# Side-chain swaps in a minibinder against a ChrR-like cupin

The target was a ChrR-like cupin domain-containing protein from Croceicoccus.

Target sequence: MSIDECLVPKEDRKWLQLAEGIDIQVLFSSNETGRWTVLIRGQKGASFARHKHYGAGEYYVVKGRMDYRMGSAVEGTYGYEPLGVVHEETTFTEYTELYFSNFGPVLFLDDDDNVISILDNYLLESLQNPEVPRG

Starting binder: QISEYEQSEAFLILYFEVRQEKRTPAGKEAFALLLKAMARSIGDREELREVVEEIIAGFSPEIQERILRRVFN

Computed backbone of the complex, before any changes:
Amino acid sequence: MSIDECLVPKEDRKWLQLAEGIDIQVLFSSNETGRWTVLIRGQKGASFARHKHYGAGEYYVVKGRMDYRMGSAVEGTYGYEPLGVVHEETTFTEYTELYFSNFGPVLFLDDDDNVISILDNYLLESLQNPEVPRG
Amino acid sequence: QISEYEQSEAFLILYFEVRQEKRTPAGKEAFALLLKAMARSIGDREELREVVEEIIAGFSPEIQERILRRVFN
């Protein structure tokens, strides 16, 4: 790995579309370690689909609110998502920005547990550089 | 018997190993098998090893040995 300590000023970051109503800014991504960190923004009414973490994830709600079937996370909430946990669909009930730090892939699942897409360091590389093939 | 943590950790390691080979025919086949395995629950360590071996069977012996060492050591 050739990545040293880095500073990622706000003005150097750009929003890249992840899904309808959901954008990300890449803060850190390493293909060598599988670690990646993003800011996520969700428009009111957008949803983050049901998914499984194959590495522990952490998030912090910078502003806004997102609701799960079983609860909610408002501004200032920290969440820890252990290795192997399935997180149910989350809806952004207002404009929301959150810090999201992960190790390994997040697998988005359909109702039959088929993998429909993967969010990880490799996807982030492709989003930042459209000429890099996905997958 | 293995825990959810143990099997998830094994699959995480395997995920990164298989992704290194993703552009080869063997790597593409292994990746498809891996995704199916990751969506299910494995009951014990012997079953996990059999699944991993099946996923990597198309790789060279050298790559298979490297992967097994990393996943199970």

All structures and outcomes here were computed, so every verdict reflects a prediction rather than a measured affinity.

## Design 1: F16I

Binder Phe16, on the first helix, lay against target Gly34 and Gly104. When F16I was tried, modelled binding dropped. The variant could not be placed reliably, but a flat ring may cover exposed backbone better than a branched side chain does.

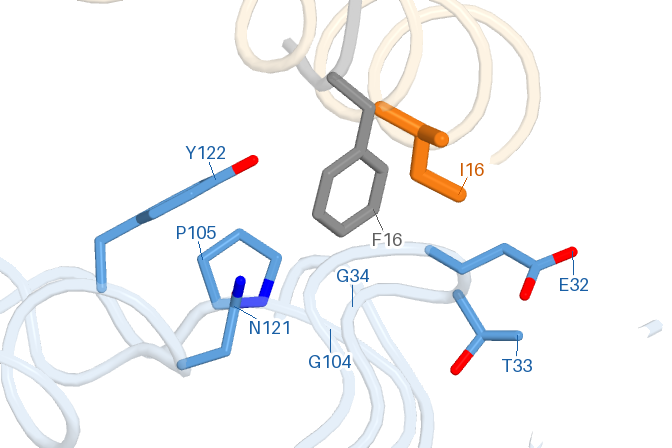
F16I near target Gly34 and Gly104, with the old side chain gray, the new one orange and target residues blue. In every panel, a dashed line is a polar contact in that particular model; the text counts only contacts that most of the models share.

## Design 2: L12I

Binder Leu12, one turn earlier, touched target Tyr54 and Phe103. L12I yielded a binder predicted to grip about as firmly as the starting design, which stayed in place. Isoleucine kept both hydrophobic contacts, although binder Arg19 lost its salt bridge to target Asp120.

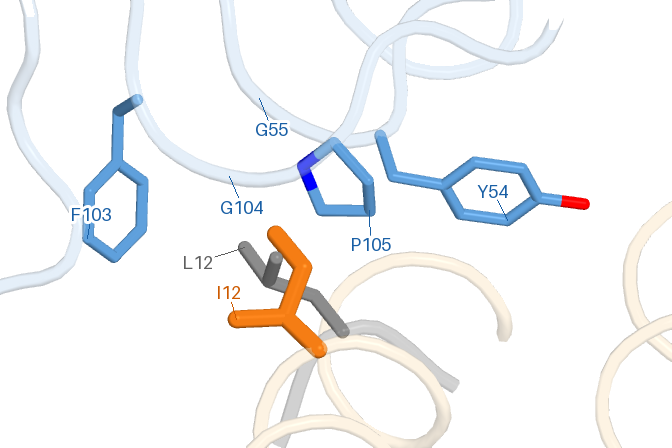
L12I beside target Tyr54 and Phe103.

## Design 3: L12V+Y15W+F16Y

These swaps changed binder Leu12 and Phe16 together with Tyr15, which rested on target Pro105 and hydrogen-bonded to target Asp120. The computed call was that binding went down. No dependable pose emerged, and the loss could not be assigned to any one swap.

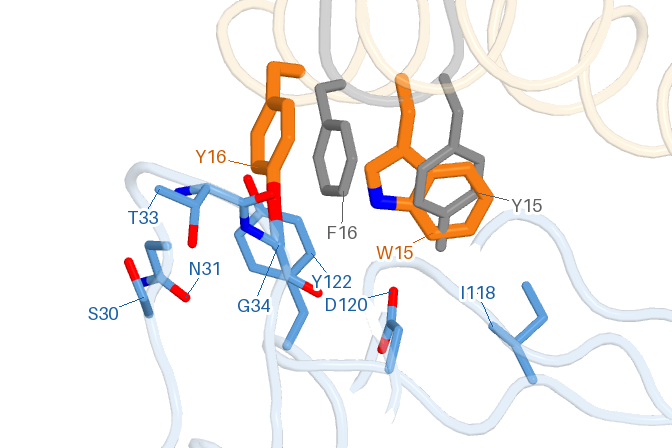
F16Y and Y15W near target Thr33, Gly34, Ile118 and Asp120.

## Design 4: A39P

Consider A39P, in the loop after the second helix, where binder Ala39 only grazed target Tyr54 and Asp113. Predicted affinity was raised, making this the best design so far. Proline settled against target Leu109 and Asp113; its compact ring probably added contact while stiffening the loop.

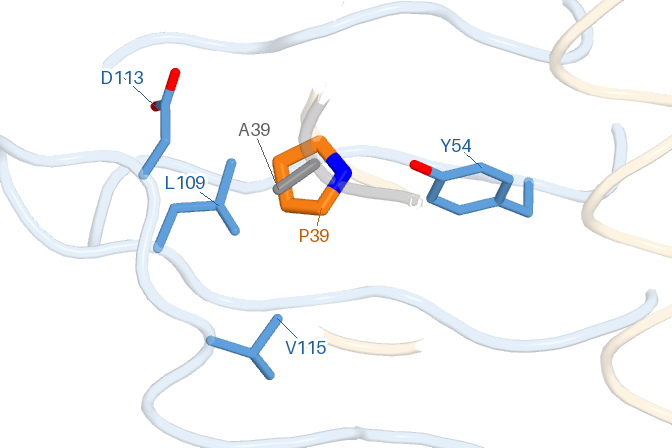
A39P beside target Leu109, Asp113 and Val115.

## Design 5: E4D+L12A+L35V

On the first helix, binder Glu4 formed a salt bridge with target Lys52 and touched target Gly84, while binder Leu12 met target Tyr54 and Phe103. On the second, binder Leu35 touched target Ile118. With these swaps added to A39P, modelled binding fell.

The binder shifted. Its Asp4 hydrogen-bonded to target Tyr80, its Ala12 kept only target Phe103, and its Val35 made a backbone hydrogen bond with target Tyr54. Binder Tyr5 and Ser8 left target Leu83 for other partners. The rearrangement may explain the loss, but no single swap could be blamed.

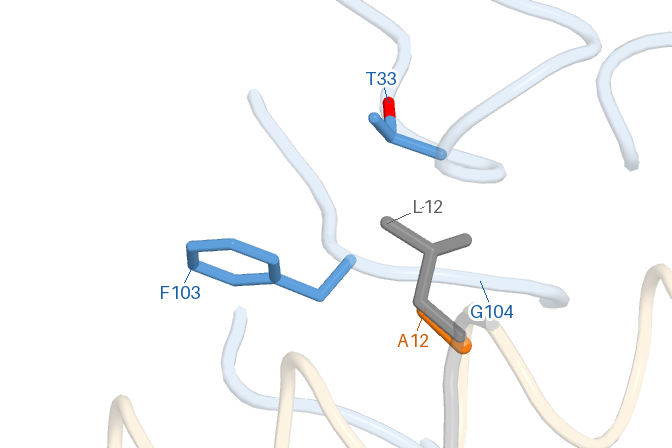
L12A near target Thr33, Phe103 and Gly104, with the old binder laid onto the new pose.

## Design 6: M38V

Binder Met38, on the second helix, contacted target Tyr54 and Leu107 and made a backbone hydrogen bond with that tyrosine. M38V gave a binder expected to hold about as firmly as the best design so far, and was not kept. Valine retained both neighbours and added target Val115, perhaps offsetting the loss of the hydrogen bond and some packing elsewhere.

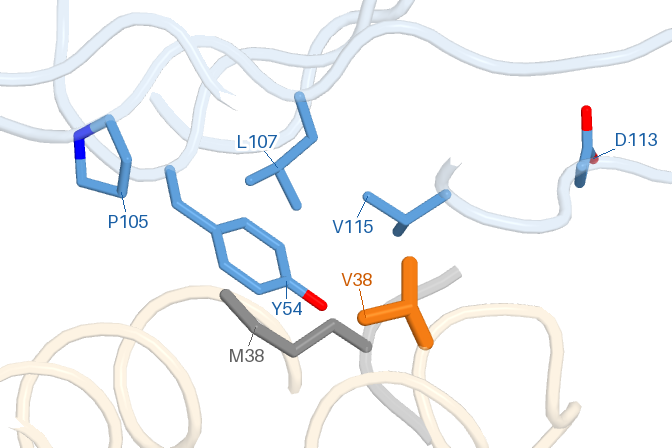
M38V among target Tyr54, Leu107 and Val115.

## Design 7: P39Y

P39Y replaced the binder proline that sat against target Leu109 and Asp113. The prediction put binding far down, with no trustworthy pose. Tyrosine may have been too bulky here, and it also gave up proline's restraint on the backbone.

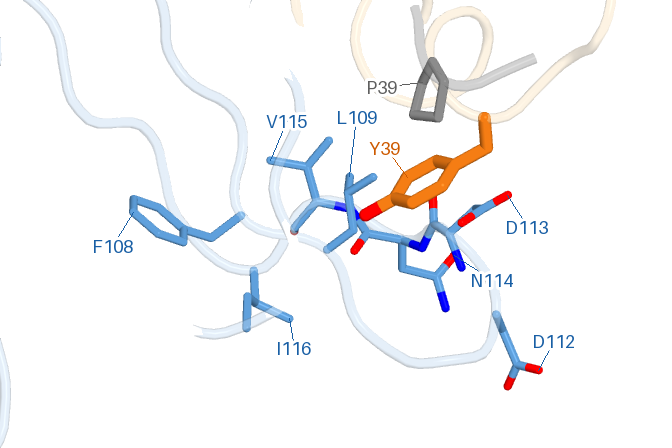
P39Y near target Leu109, Asp113 and Val115, with the variant laid onto the earlier design's pose.

## Design 8: F16V

Take F16V, which removed the binder ring covering target Gly34, Phe103 and Gly104. Computed affinity was lowered. Valine found no stable partner, and binder Lys22 and Pro39 lost target Gly135 and Leu109, respectively. Like isoleucine, it probably lacked the ring's reach and flat face.

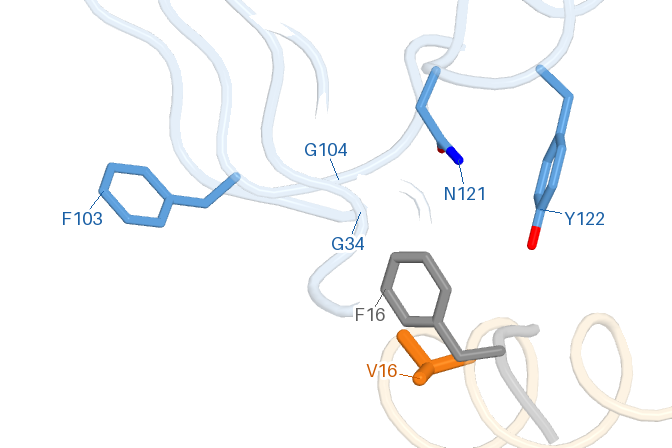
F16V facing target Gly34, Phe103 and Gly104.

## Design 9: S8D+Y15H+K22R

Binder Ser8 touched target Tyr54 and Leu83, binder Tyr15 engaged target Pro105 and Asp120, and binder Lys22, in a loop, hydrogen-bonded to the backbone of target Gly135. When all three were swapped, binding dropped in the model. With no reliable structure, the contacts could not explain why.

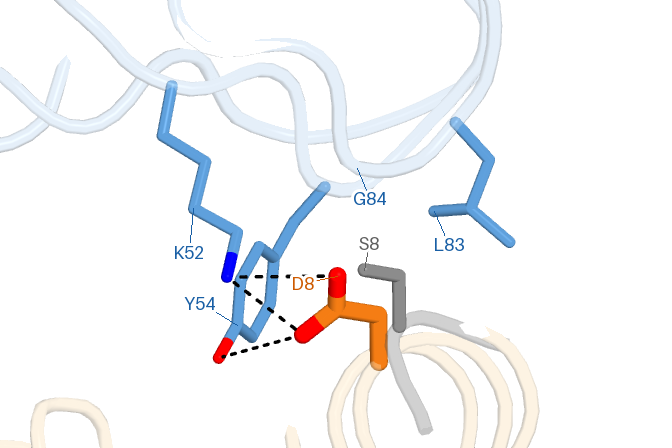
S8D near target Lys52, Tyr54, Leu83 and Gly84.

## Design 10: F11Y+L12I+Y15F

Binder Phe11 and Leu12 both leaned on target Tyr54, while binder Tyr15 hydrogen-bonded to target Asp120. Swapping them produced a binder predicted to grip far less firmly, and its placement was uncertain. L12I alone had been tolerated, so suspicion fell on the hydroxyl added at position 11, the one removed at 15, or the combination.

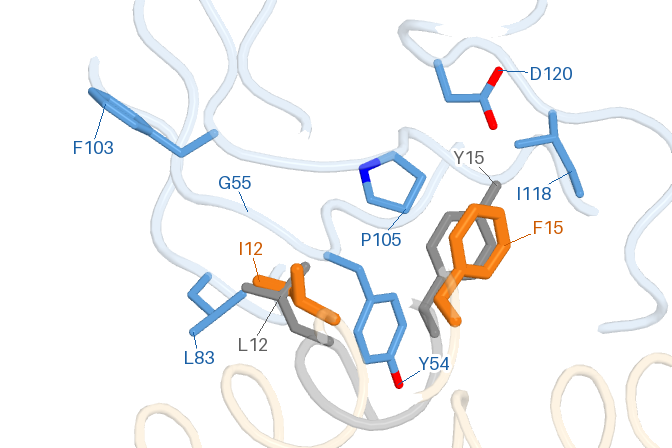
L12I and Y15F near target Tyr54, Phe103, Pro105 and Asp120.

## Design 11: E9Q

Binder Glu9, on the first helix, lay against target Leu83. For E9Q, predicted binding was flat, and the swap was not kept. Glutamine made the same contact, suggesting that the charge mattered little.

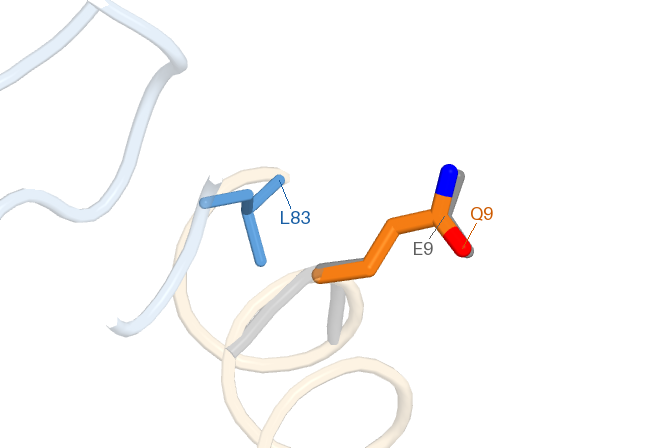
E9Q beside target Leu83.

## Design 12: L12A

Now consider L12A alone, shortening the binder leucine that touched target Tyr54 and Phe103. Predicted affinity rose, and L12A joined A39P in the best design so far.

Alanine kept target Tyr54, while binder Phe16 moved from target Gly34 and Gly104 to target Glu32 and Thr33. Less bulk may have let the helix settle differently. The same swap had been part of a losing trio, showing how a combination can hide a useful change.

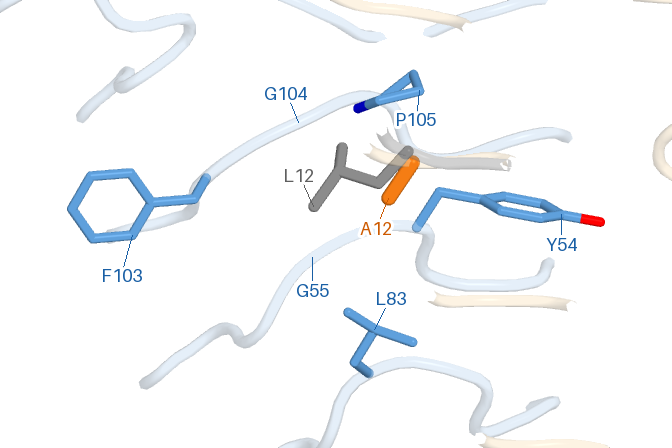
L12A beside target Tyr54, Gly55 and Phe103.

## Design 13: Q20K

Binder Gln20, late in the first helix, only brushed target Asn31 and Tyr122. With Q20K, modelled binding held steady, leaving the best design so far unchanged. Lysine made no lasting contact, and binder Arg19 lost its salt bridge to target Asp120 at little apparent cost.

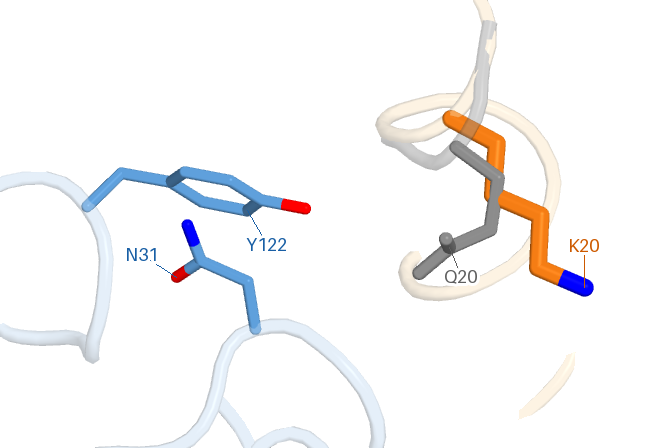
Q20K near target Asn31 and Tyr122.

## Design 14: Y5M+S8W+F16H

Binder Tyr5 touched target Leu83, binder Ser8 now hydrogen-bonded to target Lys52 and touched target Tyr54, and binder Phe16 met target Glu32 and Thr33. The swaps yielded about the same predicted grip and were not carried forward.

Methionine kept target Leu83, and tryptophan reached target Leu83 and Gly84. Histidine, another flat ring, touched target Thr33 and hydrogen-bonded to the backbone of target Glu32. These contacts may have balanced losses elsewhere, including the salt bridge from binder Glu4 to target Lys52.

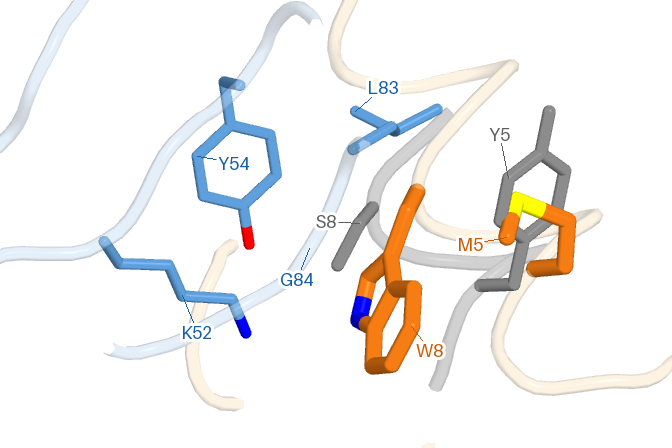
S8W and Y5M near target Lys52, Tyr54, Leu83 and Gly84.

## Design 15: S8D+Q20K+L35V

Binder Ser8 hydrogen-bonded to target Lys52, binder Gln20 skimmed target Asn31 and Tyr122, and binder Leu35 touched target Ile118. The computed call for these swaps was that binding went up, and all three entered the best design so far.

Binder Asp8 took over from Glu4 as the salt-bridge partner of target Lys52, and also touched target Tyr54 and Gly84. Binder Val35 met target Val115. Binder Lys20 had no stable partner, and its neighbour Arg19 again lost the bridge to target Asp120. Since Q20K alone had been neutral, the new charge pair or the valine's packing probably helped, though neither was isolated.

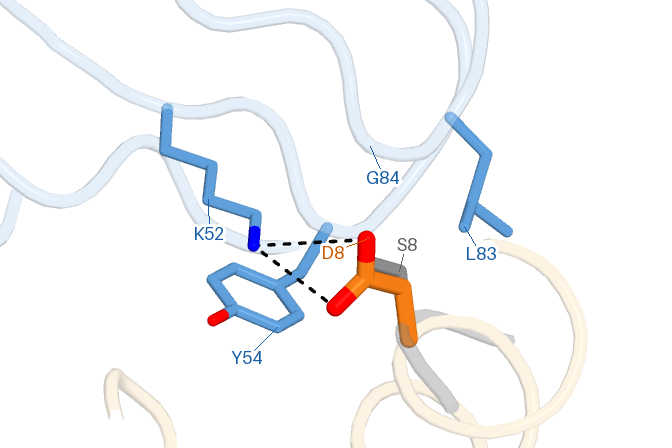
S8D beside target Lys52, Tyr54 and Gly84.

## Design 16: Y5V+E9D+F31L

These swaps shrank binder Tyr5, which rested on target Leu83, binder Glu9, which grazed it, and binder Phe31, which met target Ile118 from the second helix. Expected affinity was lowered. Valine and aspartate scarcely reached target Leu83, and leucine had no steady partner. Lost hydrophobic packing probably outweighed the restored salt bridge from binder Arg19 to target Asp120.

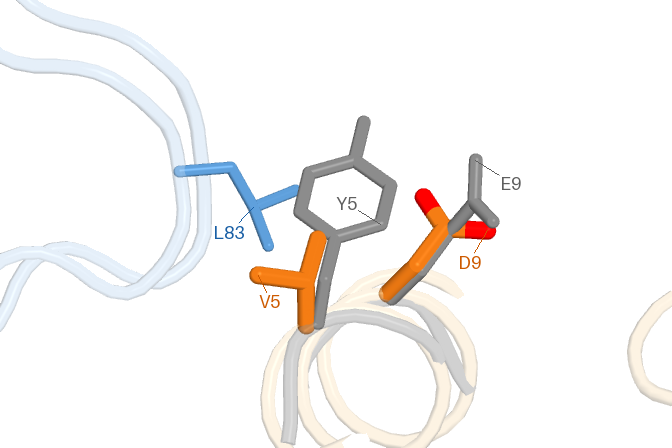
Y5V and E9D near target Leu83.

## Design 17: E9L

Binder Glu9 made only glancing contact with target Leu83. When E9L was tried, modelled binding stayed level, and the swap was left out. Leucine also hardly reached that residue, so its hydrophobic surface apparently went unused.

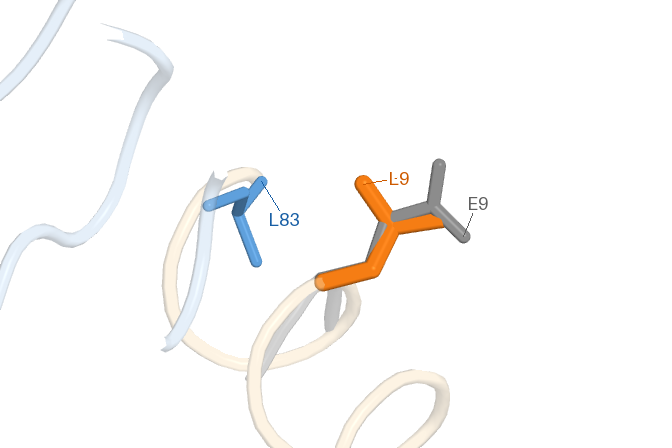
E9L near target Leu83.

## Design 18: R40K

Binder Arg40, in a loop, had no persistent contact with the target. R40K gave a binder predicted to hold about as firmly, and was not adopted. Lysine kept the charge and likewise found no partner, which probably explains the result.

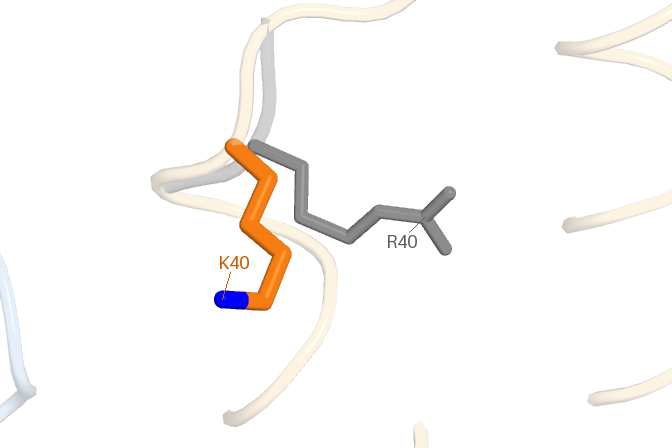
R40K, with no target residue close enough to be drawn.

## Design 19: D44S

Binder Asp44, another loop residue, also lacked a steady target partner. The call for D44S was flat predicted binding, and it was not kept. Serine stayed clear of the target too, so the lost charge seemingly mattered little.

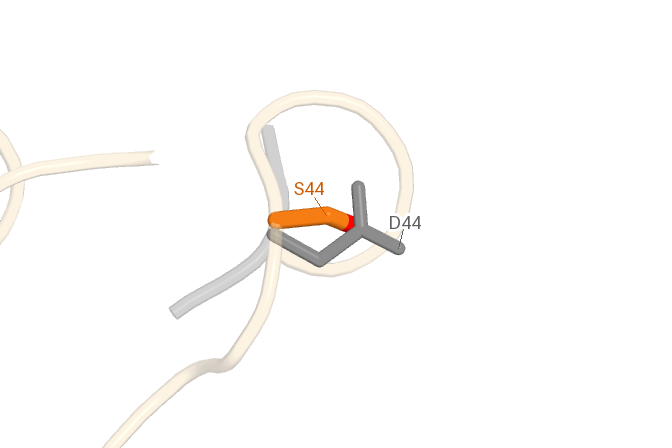
D44S, with no target residue near enough to be shown.

## The final design

Design 15 was the best overall, carrying S8D+L12A+Q20K+L35V+A39P. Its predicted binding was far better than the starting binder's, although confidence in the modelled interface was only moderate.

Final binder: QISEYEQDEAFAILYFEVRKEKRTPAGKEAFALLVKAMPRSIGDREELREVVEEIIAGFSPEIQERILRRVFN

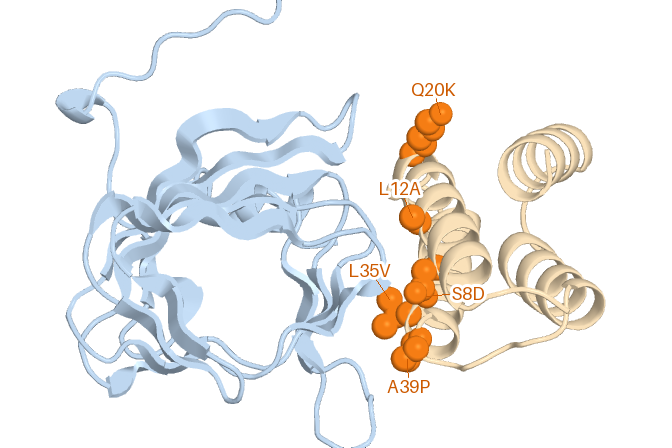
The final complex, with the target pale blue, the binder pale orange and side chains that differ from the start as orange spheres.

## What this target wants from a binder

The predictions favored hydrophobic cover for target Tyr54, supplied by binder Phe11, Ala12 and Met38, with a small side chain preferred at 12. They also favored a flat ring at binder position 16 and a compact proline at 39, against target Asp113 and Val115.

Other preferences rested on combined swaps and were less certain. These included aspartate at binder position 8, opposite target Lys52, valine at 35, against target Val115, and aromatic rings at 5 and 31, against target Leu83 and Ile118. Methionine at 5 was tolerated in one combination. Binder Tyr15 touched target Pro105 and Ile118 and hydrogen-bonded to target Asp120, and every design replacing it had weaker predicted binding. Binder Arg19 and Lys22 completed the interface at target Tyr122 and Gly135.

The predictions argued against isoleucine or valine at binder position 16, tyrosine at 39, and shrinking 5, 9 and 31 together. Single swaps at 9, 20, 40 and 44, on the edge of the interface or beyond it, offered no predicted gain.